The target is UPF0102 protein A2166_04440, from bacteria.

Target sequence: MFKKHLESGKSGEELAAVLLRENGYKIIARNYKTKLGEIDIIAKDKDTLCFVEVKLRNSDKFGLPQEAVLKSKQLHIAKTALSYLKENNLLDAKARFDVVAINYSEKDKPCLDLIKDAFELDERYVI

Starting minibinder sequence: GLTEKEREEYKKRIIKEAKKAKKKQKKGNKKSYVQLIVDVIYDLGLPMSDFDEEDFEYMIQQLN

A model of the two together, with the target as the first chain:
Amino acid sequence: MFKKHLESGKSGEELAAVLLRENGYKIIARNYKTKLGEIDIIAKDKDTLCFVEVKLRNSDKFGLPQEAVLKSKQLHIAKTALSYLKENNLLDAKARFDVVAINYSEKDKPCLDLIKDAFELDERYVI
Amino acid sequence: GLTEKEREEYKKRIIKEAKKAKKKQKKGNKKSYVQLIVDVIYDLGLPMSDFDEEDFEYMIQQLN
Repeated sequence: MFKKHLESGKSGEELAAVLLRENGYKIIARNYKTKLGEIDIIAKDKDTLCFVEVKLRNSDKFGLPQEAVLKSKQLHIAKTALSYLKENNLLDAKARFDVVAINYSEKDKPCLDLIKDAFELDERYVI
Repeated sequence: GLTEKEREEYKKRIIKEAKKAKKKQKKGNKKSYVQLIVDVIYDLGLPMSDFDEEDFEYMIQQLN
């Protein structure tokens, strides 16, 4: 079984979408791309606009960081989210950054976690 | 992959097994419905790609 099962990455995003809908989210967009970066899923959790990163990880239990989104990736996500908000006249909207973590454990069986409010925008880097 | 009839039959089996797993869950260790379904598909030896998002949404609805 290969980690590069591209279906696992695509299947991971599909499973994330299902998990989000189970949790009451309404999906607005997927694979939102700009010159500044990418956002895997844009969704609404009630009145909150959520920018969701889908994080895939093979859980070999070697002490690897699991749910963290690297600071550099957080910045790209945040810049892309601001671009979305500006382009859609949503700069006054309540917004949040969420993570769906998919860890392949127990012989590559997916284990899914929804982590609400997983990181915050560092205002010092936003002009 | 699966014919339409086979897919419908497996969805029924997956729902039945997921309901059993739901009832056996320990307090404080409850899995999401999507995770219960994923576990059953895996235990049946089926690839996740046999079922699309609509299949998952339907099966989750049946667990309510």

All structures and binding outcomes here are computed, not measured.

Problem: What does F56S, in the binder's third helix, do to the starting design?

Solution: Computed binding goes down sharply. F56 rests against the target's L15 and V18, whereas the serine candidate cannot be placed reliably. A small polar side chain probably cannot cover this hydrophobic patch. The starting design remains the parent.

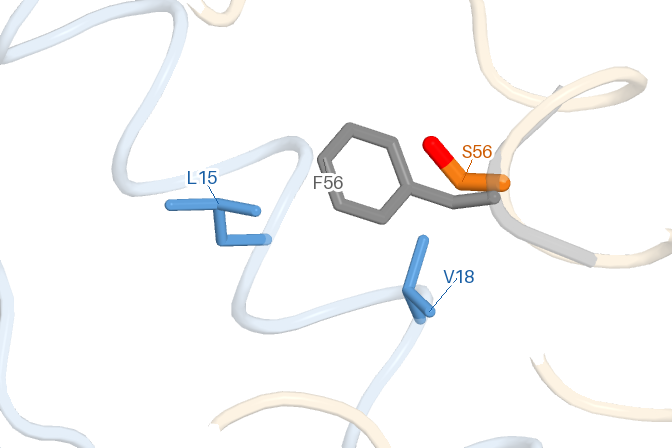
F56S overlaid on the parent's pose, with the old side chain gray, the new one orange and target residues L15 and V18 blue. In every panel, a dashed line is a polar contact in that particular model; the text counts only contacts that most of the models share.

Problem: How does V38R, in the binder's second helix, compare with the parent?

Solution: The modelled interaction gets much weaker. V38 sits against the target's L15 and P110, and with arginine no dependable binding mode emerges. A long, charged side chain likely suits this nonpolar spot poorly.

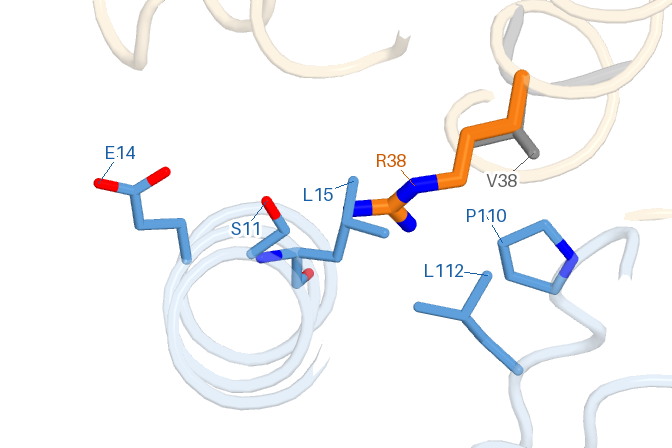
V38R superimposed on the parent's pose, near target L15, P110 and L112.

Problem: What follows from F56G in the binder's third helix?

Solution: Predicted affinity falls steeply. Glycine has no side chain to replace the ring against the target's L15 and V18, and the binder's placement becomes uncertain. Its flexibility may also loosen the helix.

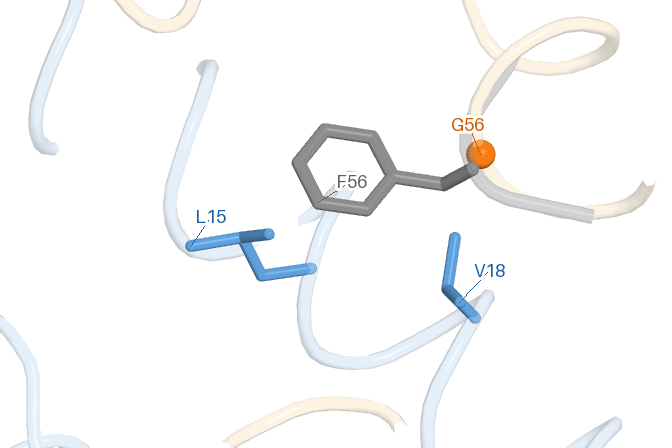
F56G laid onto the parent's pose beside target L15 and V18.

Problem: How does a candidate with V34R in its second helix fare?

Solution: Computed binding goes far down. V34 touches the target's V18 and L19 while its backbone hydrogen-bonds to target E22. The candidate has no clear docking position, which suggests that arginine is too bulky and polar here, even with a glutamate nearby.

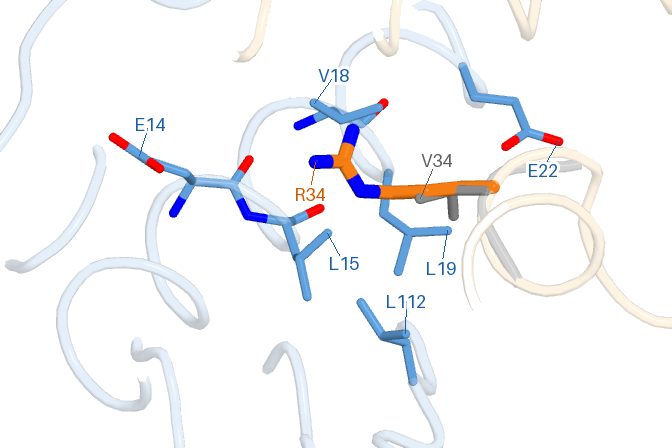
V34R overlaid on the parent's pose, with target V18, L19 and E22.

Problem: What is the effect of E53D in the binder's third helix?

Solution: Predicted affinity falls. E53 lies against the target's V18 and like-charged E14, and forms salt bridges with its R21 and R30. Aspartate keeps the charge but may be too short to serve both arginines, although the candidate's pose is too uncertain to confirm this.

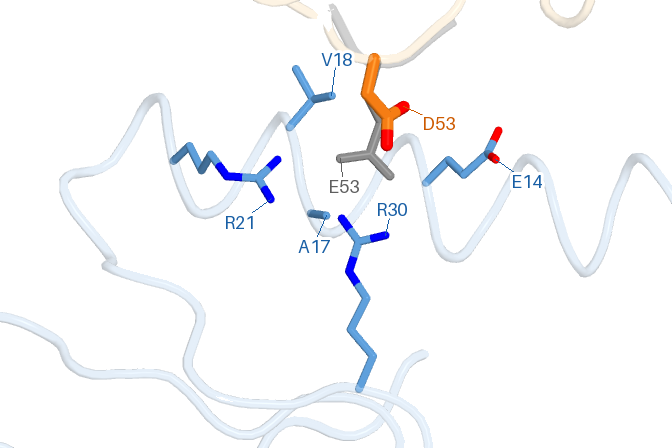
E53D set on the parent's pose among target E14, V18, R21 and R30.

Problem: What happens with F56L in the binder's third helix?

Solution: The modelled interaction gets much stronger. Phenylalanine touches the target's L15 and V18, while leucine keeps only V18, and binder E53 loses its own contact with V18. Leucine may be an easier hydrophobic fit, but these contacts do not explain the gain. This candidate becomes the parent.

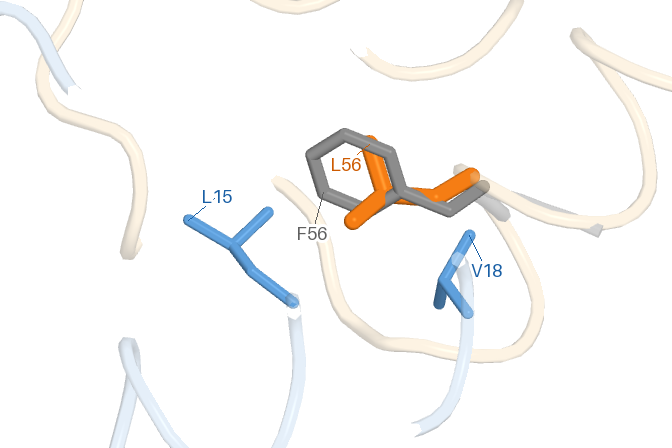
F56L beside target L15 and V18.

Problem: How does the new parent respond to D39S in its second helix?

Solution: There is a large fall in predicted affinity. D39 lies against the target's K109, and with serine the binder finds no reliable placement. Losing a negative charge beside that lysine is a plausible cause.

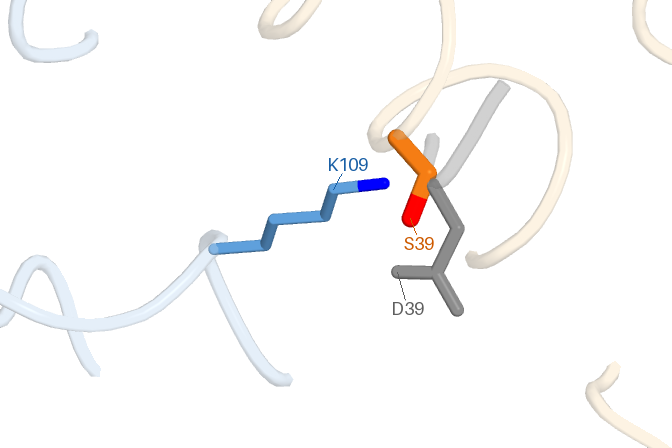
D39S with target K109.

Problem: What does V38Y do in the binder's second helix?

Solution: Computed binding goes down heavily. In this parent V38 contacts the target's P110, while the tyrosine candidate has no well-defined pose. As with arginine, the side chain is probably too large for the space.

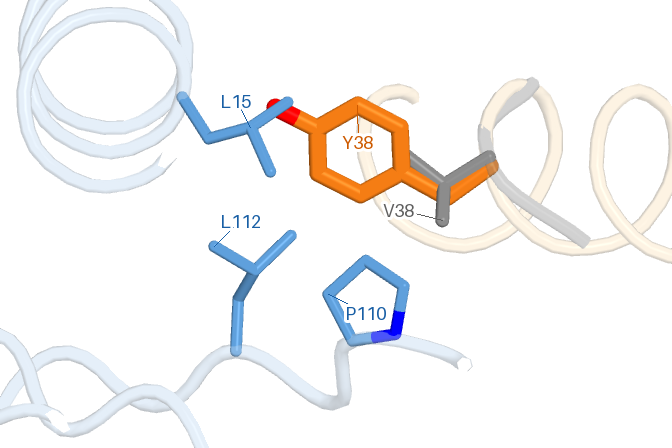
V38Y laid onto the parent's pose near target L15, P110 and L112.

Problem: What comes of P47Y, in the loop between the binder's second and third helices?

Solution: The modelled interaction gets far weaker. Neither proline nor tyrosine touches the target consistently, so direct contacts offer no explanation. Proline restricts the backbone and may help hold the loop in shape.

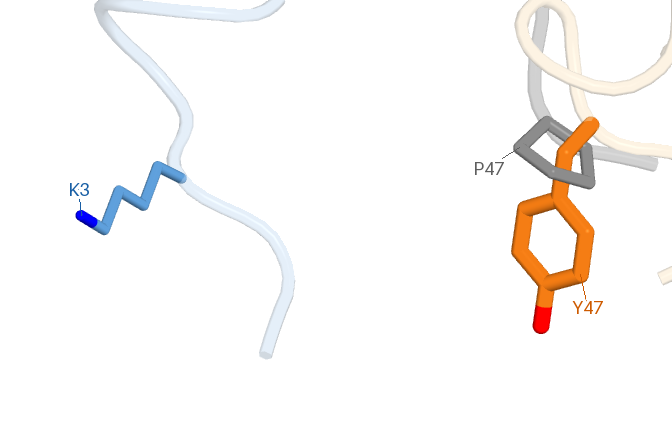
P47Y with target K3.

Problem: How does V38S, in the binder's second helix, compare with the parent?

Solution: Predicted affinity falls sharply. Valine's contact with the target's P110 gives way to an uncertain binding mode. Serine is small, so bulk alone cannot account for the results here: the position seems to need a side chain both compact and nonpolar.

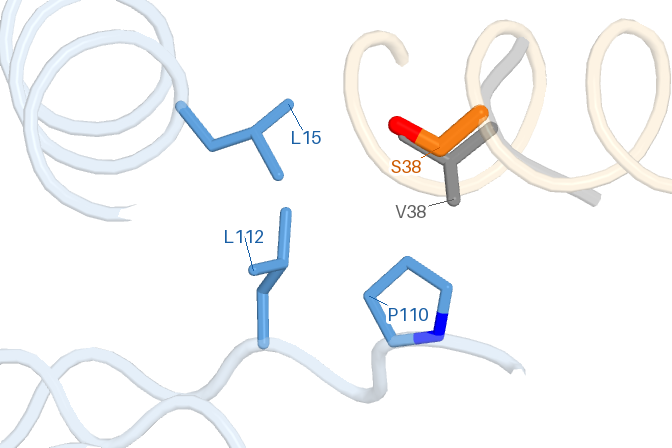
V38S near target L15, P110 and L112.

Problem: What is the effect of I60V in the binder's third helix?

Solution: Computed binding goes up. I60 only grazes the target's V18 and E22, whereas V60 settles against both, though binder E57 loses contact with V18. Trimming one carbon may let the helix seat more comfortably. The parent now carries F56L/I60V.

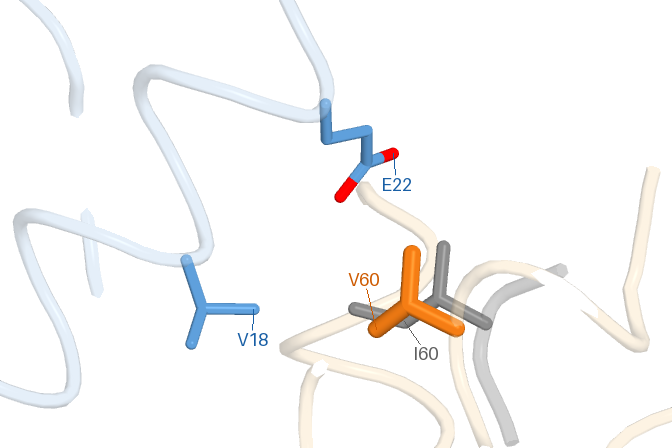
I60V beside target V18 and E22.

Problem: What does E53D do in the third helix of the F56L/I60V parent?

Solution: The modelled interaction gets much weaker. Aspartate still touches the target's E14 and pairs with its R30, but the salt bridge to target R21 disappears and the binder shifts. Binder E57 and V60 stop packing against target R21 and V18, respectively, and binder D43 replaces D39 as the salt-bridge partner of target K109. New contacts from binder Q35 to target C111 and binder V38 to target L15 apparently do not make up for the shorter reach.

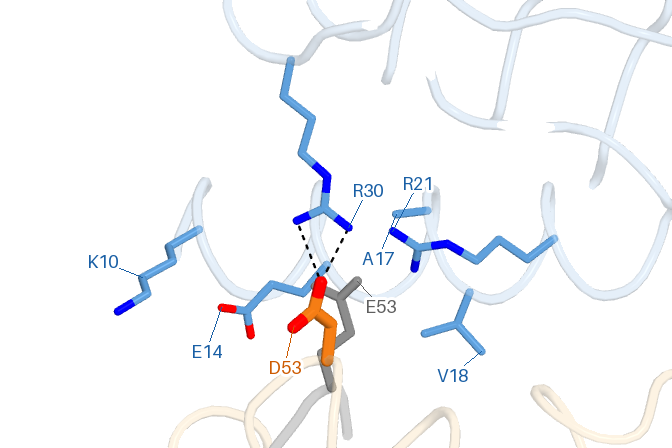
E53D among target E14, V18, R21 and R30.

Problem: How does a candidate with E53K at the same binder position fare?

Solution: Predicted affinity falls a long way. The salt bridges to target R21 and R30 vanish, and lysine brings a positive charge close to R30, probably repelling it. Binder E57 moves its packing from target R21 to V18, which binder V60 no longer touches.

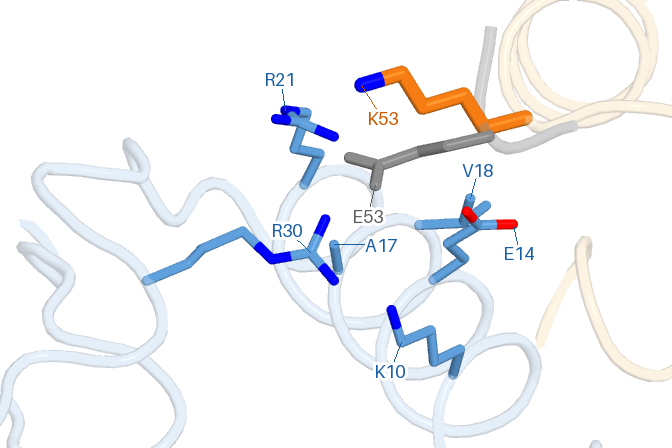
E53K with target E14, V18, R21 and R30.

Problem: What follows from Y33K in the binder's second helix?

Solution: Computed binding stays about level. Both residues lean on the target's E22 and make a backbone hydrogen bond to it, an interaction that needs no aromatic ring. The mutation is not carried forward.

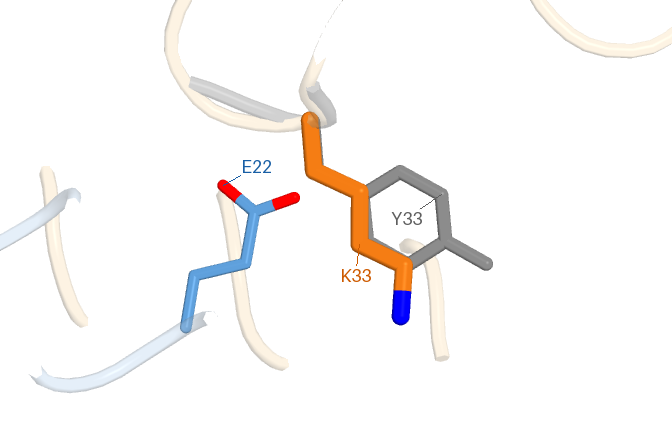
Y33K beside target E22.

Problem: What happens with E53H in the binder's third helix?

Solution: The modelled interaction gets weaker. Histidine stays against the target's E14 but bridges to neither R21 nor R30, and binder E57 and V60 change contacts as they do with E53K. Being mostly neutral, histidine may avoid lysine's repulsion, which would fit the smaller loss.

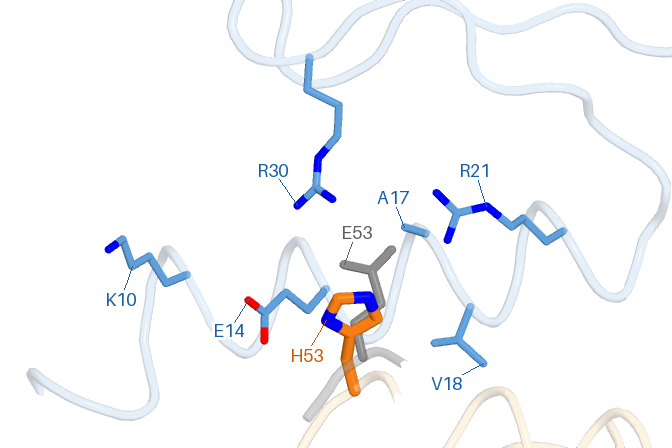
E53H among target E14, V18, R21 and R30.

Problem: How does the parent respond to L56Y in its third helix?

Solution: Predicted affinity is essentially unchanged. In this parent L56 rests on the target's K10. Tyrosine instead meets target L15 and V18, and binder V38 also gains contact with L15. One set of contacts seems to substitute for the other, so leucine's earlier advantage over phenylalanine is unlikely to be size alone. The parent keeps L56.

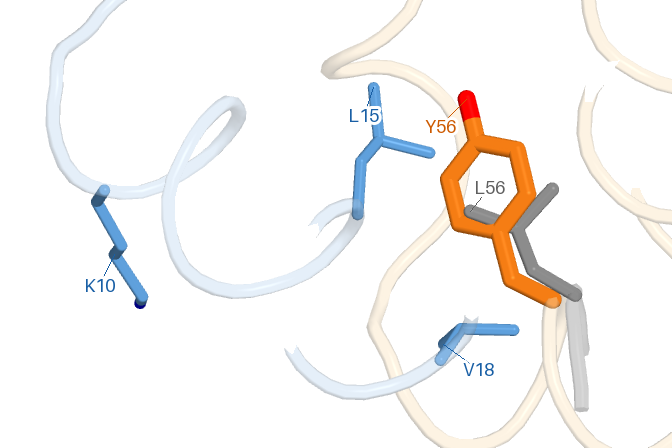
L56Y near target K10, L15 and V18.

Problem: What does Y33N do in the binder's second helix?

Solution: The modelled interaction holds about steady. Asparagine preserves tyrosine's packing and backbone hydrogen bond with the target's E22, again suggesting that side-chain identity matters little here. The parent keeps Y33.

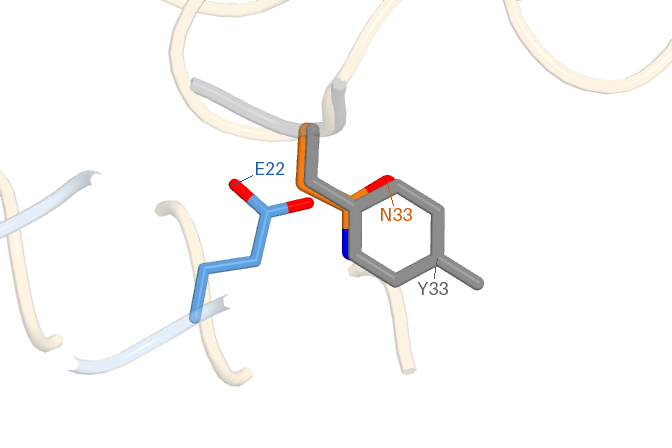
Y33N beside target E22.

Problem: What comes of F51M, in the loop before the binder's third helix?

Solution: Computed binding goes down steeply. F51 makes a backbone hydrogen bond to the target's K10, and the methionine candidate cannot be docked with confidence. Methionine could make the same bond, so that contact does not explain the loss. The ring may help position the loop.

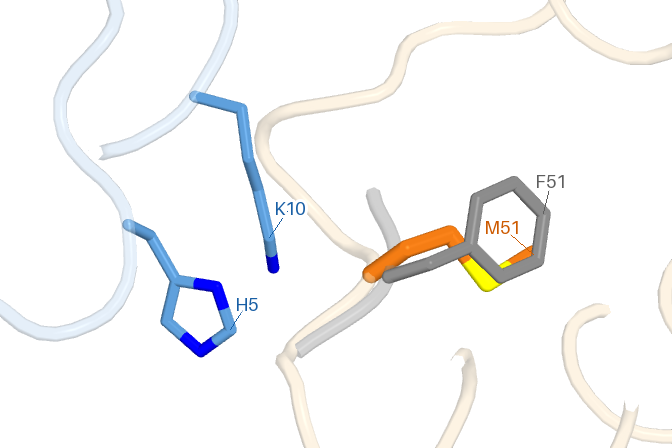
F51M overlaid on the parent's pose, with target H5 and K10.

The best design overall is F56L/I60V, with a confidently modelled interface and predicted affinity far above that of the start.

Final sequence: GLTEKEREEYKKRIIKEAKKAKKKQKKGNKKSYVQLIVDVIYDLGLPMSDFDEEDLEYMVQQLN

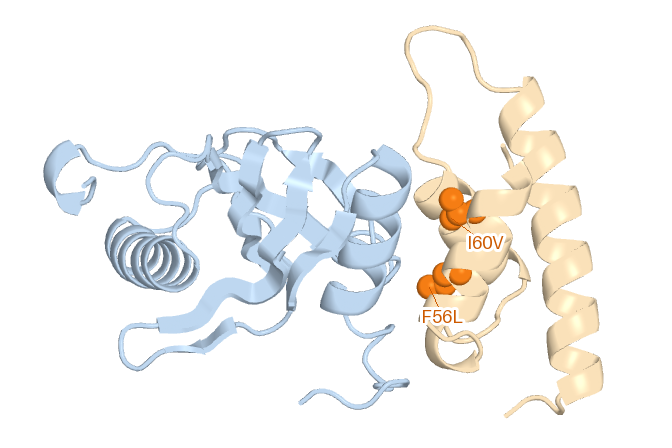
The whole final complex, with the target pale blue, the binder pale orange and the side chains of F56L/I60V as orange spheres.

Against this target, the predictions favor hydrophobic cover for the surface formed by its L15, V18, L19 and P110. On the binder, valine is preferred to arginine at 34, to arginine, tyrosine and serine at 38, and to isoleucine at 60. Binder position 56 needs a substantial side chain: leucine does far better than phenylalanine, tyrosine roughly matches leucine, and serine and glycine are to be avoided.

Around that surface, the predictions favor acidic partners for the target's basic residues. Binder E53 reaches both target R21 and R30, and despite the nearby target E14, it outperforms aspartate, histidine and lysine. Binder D39 pairs with target K109, where serine is a poor substitute. Binder E57 bridges to target R21, Q35 hydrogen-bonds to the backbone of target P110 and L112, Y42 lies against target K107 and K109, and M48 against target G9 and K10, though no candidate tests these residues.

Finally, binder position 33 tolerates tyrosine, lysine or asparagine, while the predictions favor keeping P47 and F51 in the binder's loop, possibly because they support its shape.